User: How does a nanobody grip a site that mixes a helix face of small and aromatic side chains with a charged lysine and exposed backbone? The target is a bacterial DUF4160 domain-containing protein.

Target sequence: MPQVFKIGSYWVYFWANENEPLEPIHVHVAQGAPSANATKIWITRAGKCYLSNNNSQIPPRVLRNIMAIIEARSAEVVAKWTSFFGEAHYFC

Starting nanobody: EVQVVESGGGLVQPGGSLRLSCAASGFTLTDPYTAMAWYRQAPGNQHERVAIISWDGDISYPDSVKGRFTISRDNAKNTGYLQMNSLKSEDTAVYYCARNYYDGETGTVYRYWGQGTQVTVSS

Expert: It has to cover the nonpolar surface while giving the polar groups partners. In the starting design, the nanobody's Tyr33 and Tyr102 meet target Ala79, its Ile52 lies against target Phe84, and its Asp56 and Asp58 pair with target Lys80. All structures and outcomes here are computed predictions, not laboratory measurements. Numbering runs sequentially along each chain rather than by an antibody scheme, and residues are the nanobody's unless marked as the target's.

User: What do Gly104Leu and Arg111Lys do in CDR3? Gly104 has no steady contact, while Arg111 hydrogen-bonds to the backbone of target Phe85.

Expert: Predicted affinity increases, and this candidate becomes the baseline, the best design so far, on which further changes are made. Leu104 finds no steady partner here, and Lys111 only grazes target Phe85 and Gly86. Some packing is lost elsewhere, but framework Glu48 no longer sits close to target Glu18. Less repulsion may help, though neither change can be credited alone.

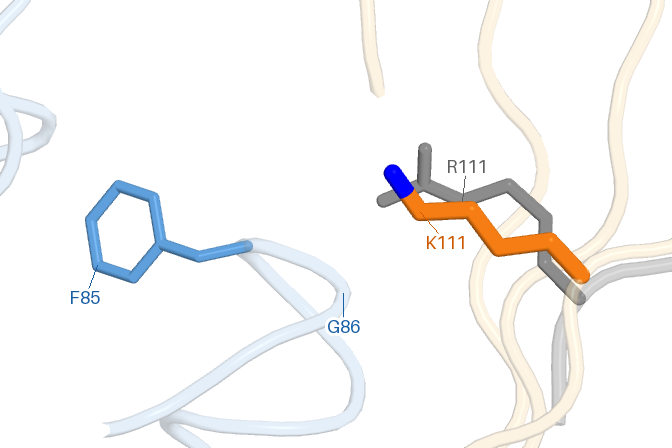
Arg111Lys beside target Phe85 and Gly86, with the old side chain gray, the new one orange and the target's residues blue. Dashes in these pictures mark polar contacts in a single prediction; the description keeps to bonds found in a majority of the models.

User: How about Ala35His with Ile52Phe? Ala35 in CDR1 brushes target Ser83, and Ile52 in CDR2 rests on target Phe84.

Expert: The candidate ranks far worse and is dropped. No reliable binding arrangement emerges, so its contacts are unknown. Two larger rings may crowd this stretch of helix.

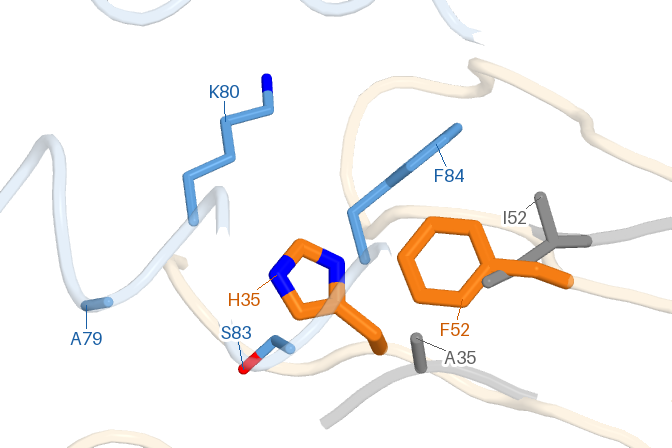
Ala35His and Ile52Phe near target Ala79, Lys80, Ser83 and Phe84.

User: And Thr34Pro with Tyr102Leu? Thr34 in CDR1 has no steady partner, whereas Tyr102 in CDR3 covers target Val78, Ala79 and Thr82.

Expert: Predicted affinity decreases sharply, so the baseline stays. The nanobody cannot be placed with confidence. Proline could distort CDR1, or leucine could cover the helix less well than a broad ring.

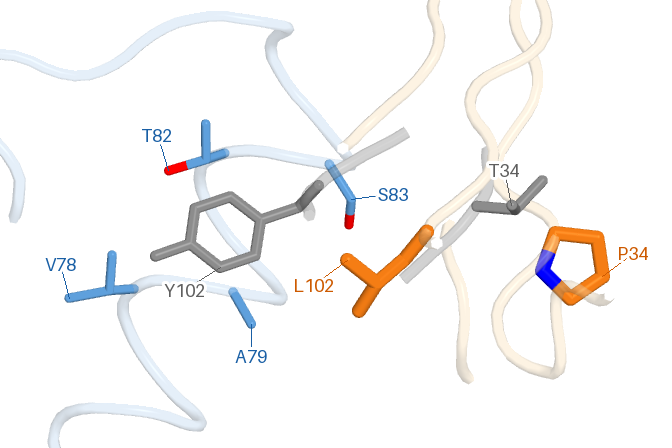
Thr34Pro and Tyr102Leu, laid onto the baseline's pose, with target Val78, Ala79, Thr82 and Ser83.

User: In CDR2, Ser60 touches target Phe84 and Tyr61 makes no lasting contact. What follows from Ser60Arg and Tyr61Asn?

Expert: This pair ranks far lower and is not kept. The modelled complex is uncertain. Arginine may be too long or too charged beside the target's ring, and removing tyrosine might cost the loop internal support.

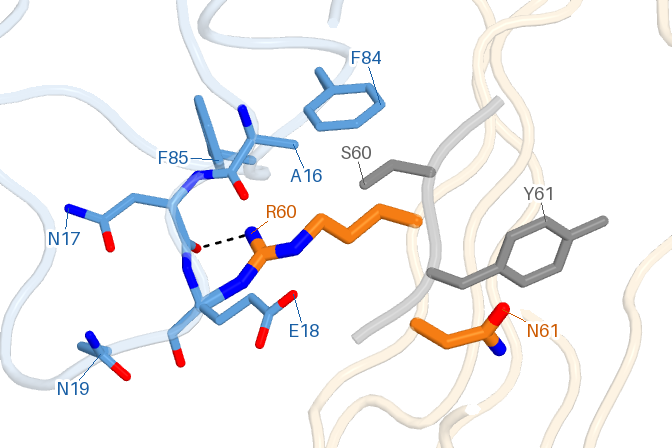
Ser60Arg and Tyr61Asn near target Ala16, Glu18, Phe84 and Phe85.

User: What about Ile52Tyr with Val109Asn? Ile52 meets target Phe84, and Val109 in CDR3 sits against target Thr82 and Gly86.

Expert: It ranks worse, leaving the baseline in place. Tyr52 contacts target Ser83 and Phe84 and hydrogen-bonds to that serine, while Asn109 keeps target Thr82 but loses target Gly86. The new bond apparently does not offset the extra bulk at 52 or the loss of nonpolar packing at 109.

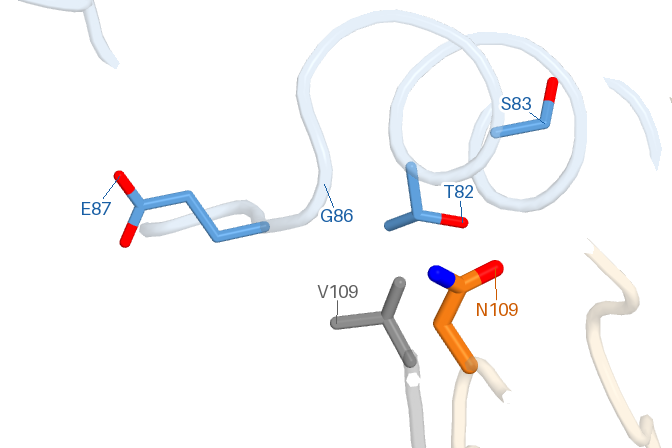
Val109Asn with target Thr82, Ser83, Gly86 and Glu87.

User: Suppose the changes are Ser54Glu and Val109Glu. Ser54 in CDR2 lightly touches target Lys80 and Phe84, and Val109 still meets target Thr82 and Gly86.

Expert: There is a large decrease in predicted affinity, and both are discarded. Without a trustworthy pose the cause is a guess, but carboxylates are costly to withdraw from water, and target Glu87 might repel Glu109.

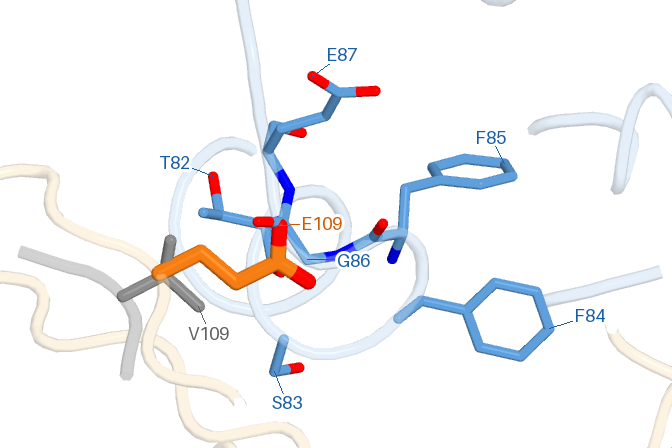
Val109Glu, overlaid on the baseline's pose, with target Thr82 through Glu87.

User: Tyr33 in CDR1 leans on target Ala79, and Ser60 on target Phe84. How do Tyr33Leu and Ser60Lys fare?

Expert: They rank far lower, and the baseline holds. No dependable complex is predicted. Both candidates with a long, positive side chain at 60 fare badly, which suggests a poor fit, although losing the ring at 33 could also explain this one.

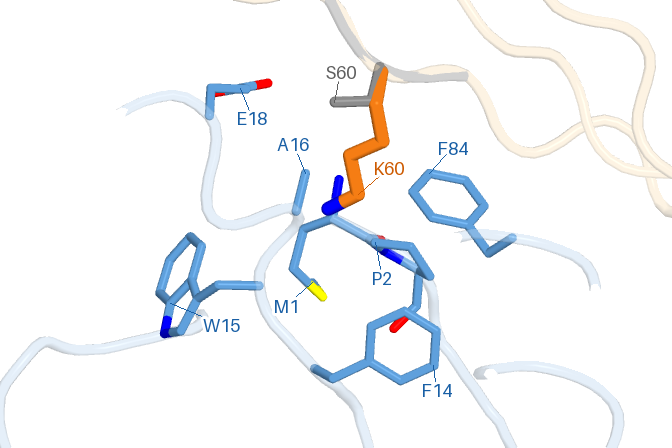
Ser60Lys, placed on the baseline's pose, near target Pro2, Ala16, Glu18 and Phe84.

User: What does Trp55Ile do alone? This CDR2 tryptophan lies along target Lys80.

Expert: Predicted affinity decreases, so the change is left out. Ile55 has no steady contact. Ser60 gains a contact with target Ala16, but Arg49 and Asn100 lose their hydrogen bonds to the backbone of target Phe84 and Ser83, respectively, and Asp58 loses its salt bridge to target Lys80. A branched, nonpolar residue may suit this spot poorly and shift the nanobody's seating.

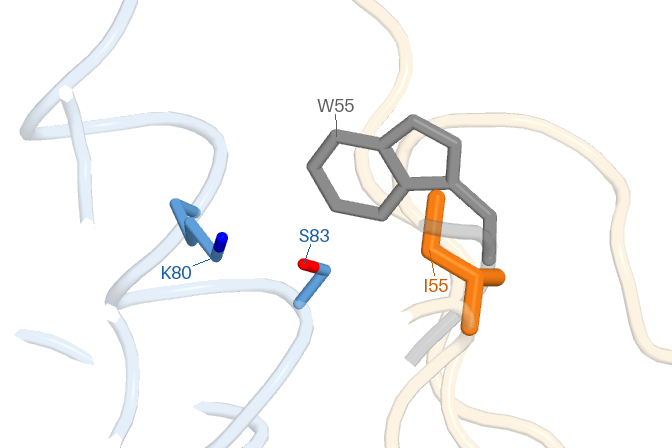
Trp55Ile beside target Lys80 and Ser83.

User: And Gly107Arg, at a CDR3 position with no steady target contact?

Expert: The candidate ranks higher and becomes the baseline. Arg107 has no consistent partner on the target either, so the contacts do not explain the gain.

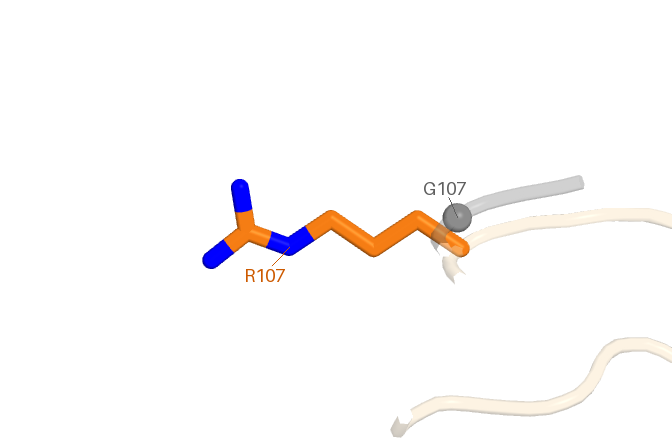
Gly107Arg, with no target residue near enough to be drawn.

User: What happens with Tyr102Met and Lys111Ile? Tyr102 now spans target Val78, Ala79, Thr82 and Ser83, and Lys111 rests against target Gly86.

Expert: Predicted affinity decreases steeply, and neither is carried forward. The binding geometry is unresolved. Flexible methionine may be a poor substitute for a flat ring, and isoleucine's side chain cannot hydrogen-bond to the nearby target backbone.

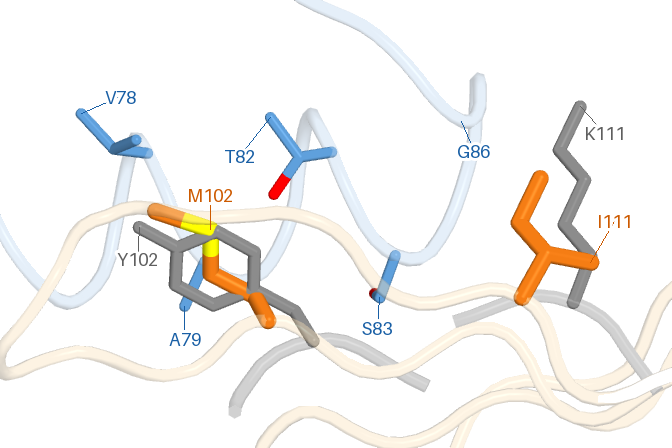
Tyr102Met and Lys111Ile with target Val78, Ala79, Thr82, Ser83 and Gly86.

User: How about Tyr33Ile with Tyr102Pro? Both tyrosines touch target Ala79, with Tyr102 extending along the helix.

Expert: This ranks far worse than the baseline and is set aside. There is no credible pose to inspect. Removing both rings probably strips away much of the helix coverage, and proline may also bend CDR3.

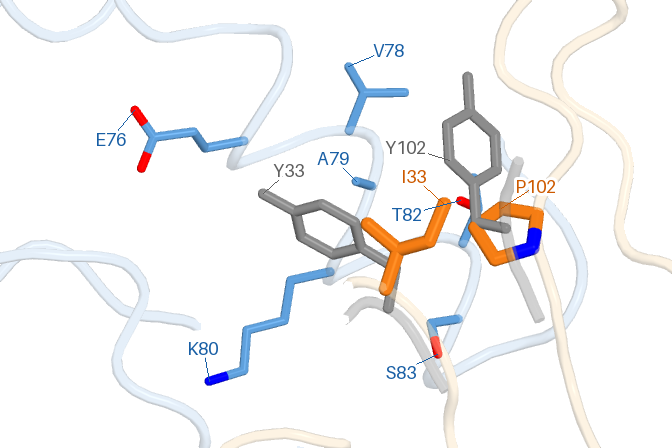
Tyr33Ile and Tyr102Pro, laid onto the baseline's pose, near target Val78, Ala79, Lys80 and Thr82.

User: Trp55 contacts target Lys80, and Val109 contacts target Thr82 and Gly86. What do Trp55Gln and Val109Leu give?

Expert: An increase in predicted affinity, so both enter the baseline. Gln55 only skims target Lys80, while Leu109 keeps both of valine's partners. Arg49 moves its backbone hydrogen bond from target Phe84 to target Phe85. Asp58 gives up its salt bridge, bonding instead to the backbone of target Met1 and touching target Phe84, and Tyr102 leaves target Ser83. Leucine may fill its space better, or glutamine may let CDR2 settle differently; the two effects cannot be separated.

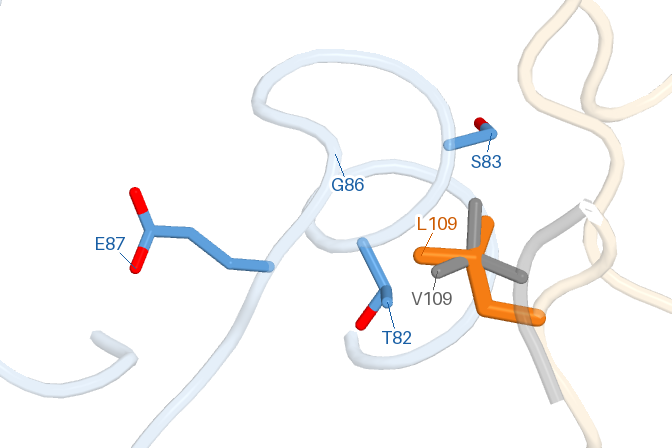
Val109Leu with target Thr82, Ser83, Gly86 and Glu87.

User: What of Ser60Leu and Lys111Arg? Ser60 now hydrogen-bonds to the backbone of target Ala16 and touches target Phe84. Lys111 lies against target Gly86 and bonds to its backbone.

Expert: The ranking is about the same, and the baseline is retained. Leu60 lacks that hydrogen bond but contacts target Asn17, Phe84 and Phe85, while Arg111 preserves the bond to target Gly86. Wider packing plausibly makes up for the lost polar contact.

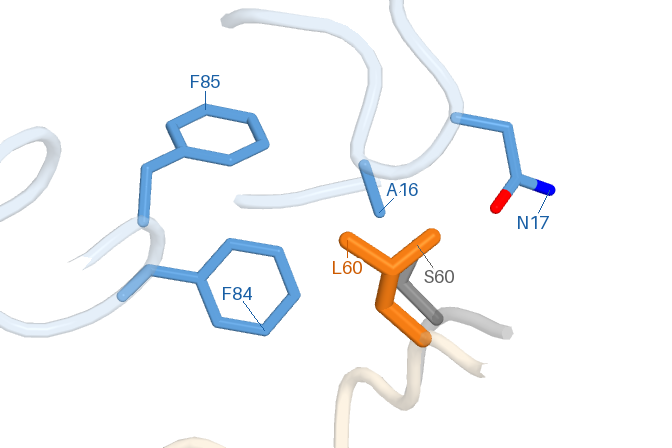
Ser60Leu among target Ala16, Asn17, Phe84 and Phe85.

User: And Tyr33Lys with Leu109Thr? Tyr33 now covers target Ala79 and Lys80, and Leu109 covers target Thr82 and Gly86.

Expert: The candidate ranks much lower and is dropped. Its placement on the target is uncertain. Lys33 might be repelled by target Lys80, and threonine offers less nonpolar surface than leucine.

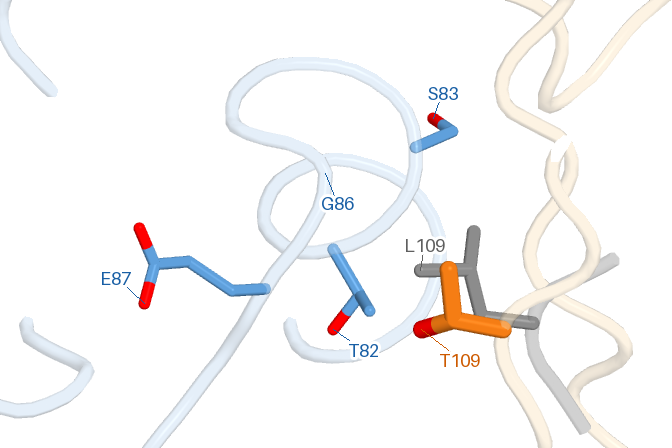
Leu109Thr, overlaid on the baseline's pose, with target Thr82, Ser83, Gly86 and Glu87.

User: Ala35 just reaches target Ser83 and Phe84. What does Ala35Met do?

Expert: Predicted affinity decreases greatly, so alanine stays. Met35 makes fuller contact with both target residues and Ser60 gains packing against target Ala16, but Lys111 loses its hydrogen bond to target Gly86. The longer side chain may act as a wedge, which would also fit the candidate containing His35. More contact need not mean a better fit.

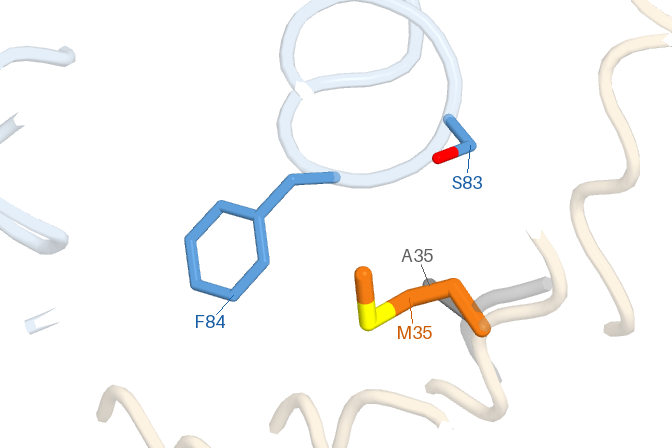
Ala35Met beside target Ser83 and Phe84.

User: How do Thr34Ser and Gln55Asp compare? Thr34 grazes target Ser83, and Gln55 grazes target Lys80.

Expert: Predicted affinity is essentially unchanged, and the baseline stands. Ser34 keeps the light contact, and Asp55 forms a salt bridge with target Lys80. Ser60 gains packing against target Ala16, while Asp58 loses target Phe84. The new bridge may add little because Asp56 already pairs with that lysine.

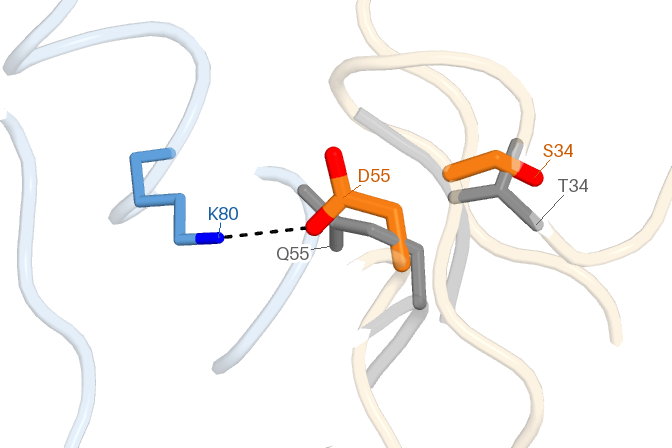
Thr34Ser and Gln55Asp with target Lys80.

User: Which design ranks highest overall?

Expert: The one carrying Trp55Gln, Gly104Leu, Gly107Arg, Val109Leu and Arg111Lys. It ranks far better than the start, and its interface is predicted with confidence.

Its sequence: EVQVVESGGGLVQPGGSLRLSCAASGFTLTDPYTAMAWYRQAPGNQHERVAIISQDGDISYPDSVKGRFTISRDNAKNTGYLQMNSLKSEDTAVYYCARNYYDLETRTLYKYWGQGTQVTVSS

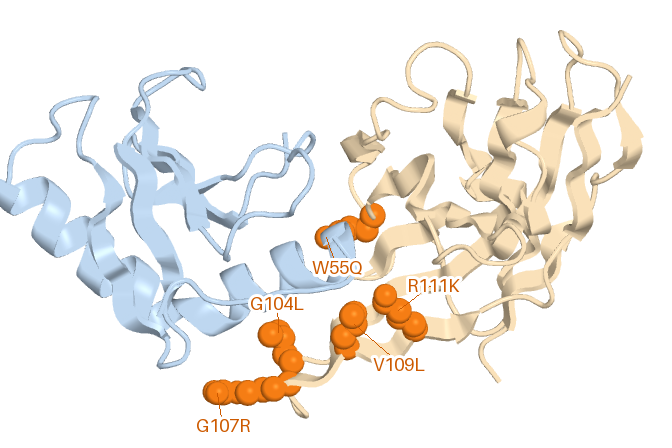
The whole final complex, with the target pale blue, the nanobody pale orange and the side chains that differ from the start as orange spheres.

User: What does this target want from a binder?

Expert: The predictions favor aromatic and nonpolar cover along the helix: Tyr33 on target Ala79 and Lys80, Tyr102 on target Val78, Ala79 and Thr82, and Leu109 on target Thr82 and Gly86. In the final complex, Leu104 also reaches target Ala75 and Ala79, while Ile52, Ser54, Asp58 and Ser60 surround target Phe84.

Around that packing they favor polar side chains that reach the target's backbone: Arg49 to target Phe85, Asp58 to target Met1, Ser60 to target Ala16, Asn100 to target Ser83, and lysine or arginine at 111 to target Gly86. Asp56 supplies the countercharge for target Lys80. Position 55 accommodates glutamine or aspartate, 60 appears to tolerate leucine, and arginine is preferred to glycine at 107 for reasons the contacts leave open.

The clearest things to avoid are bulk at 35 and isoleucine at 55. The predictions also disfavor replacing the tyrosines at 33 and 102, rings at 52, long positive side chains at 60 and polar ones at 109, though those lessons rest on paired changes and are less certain.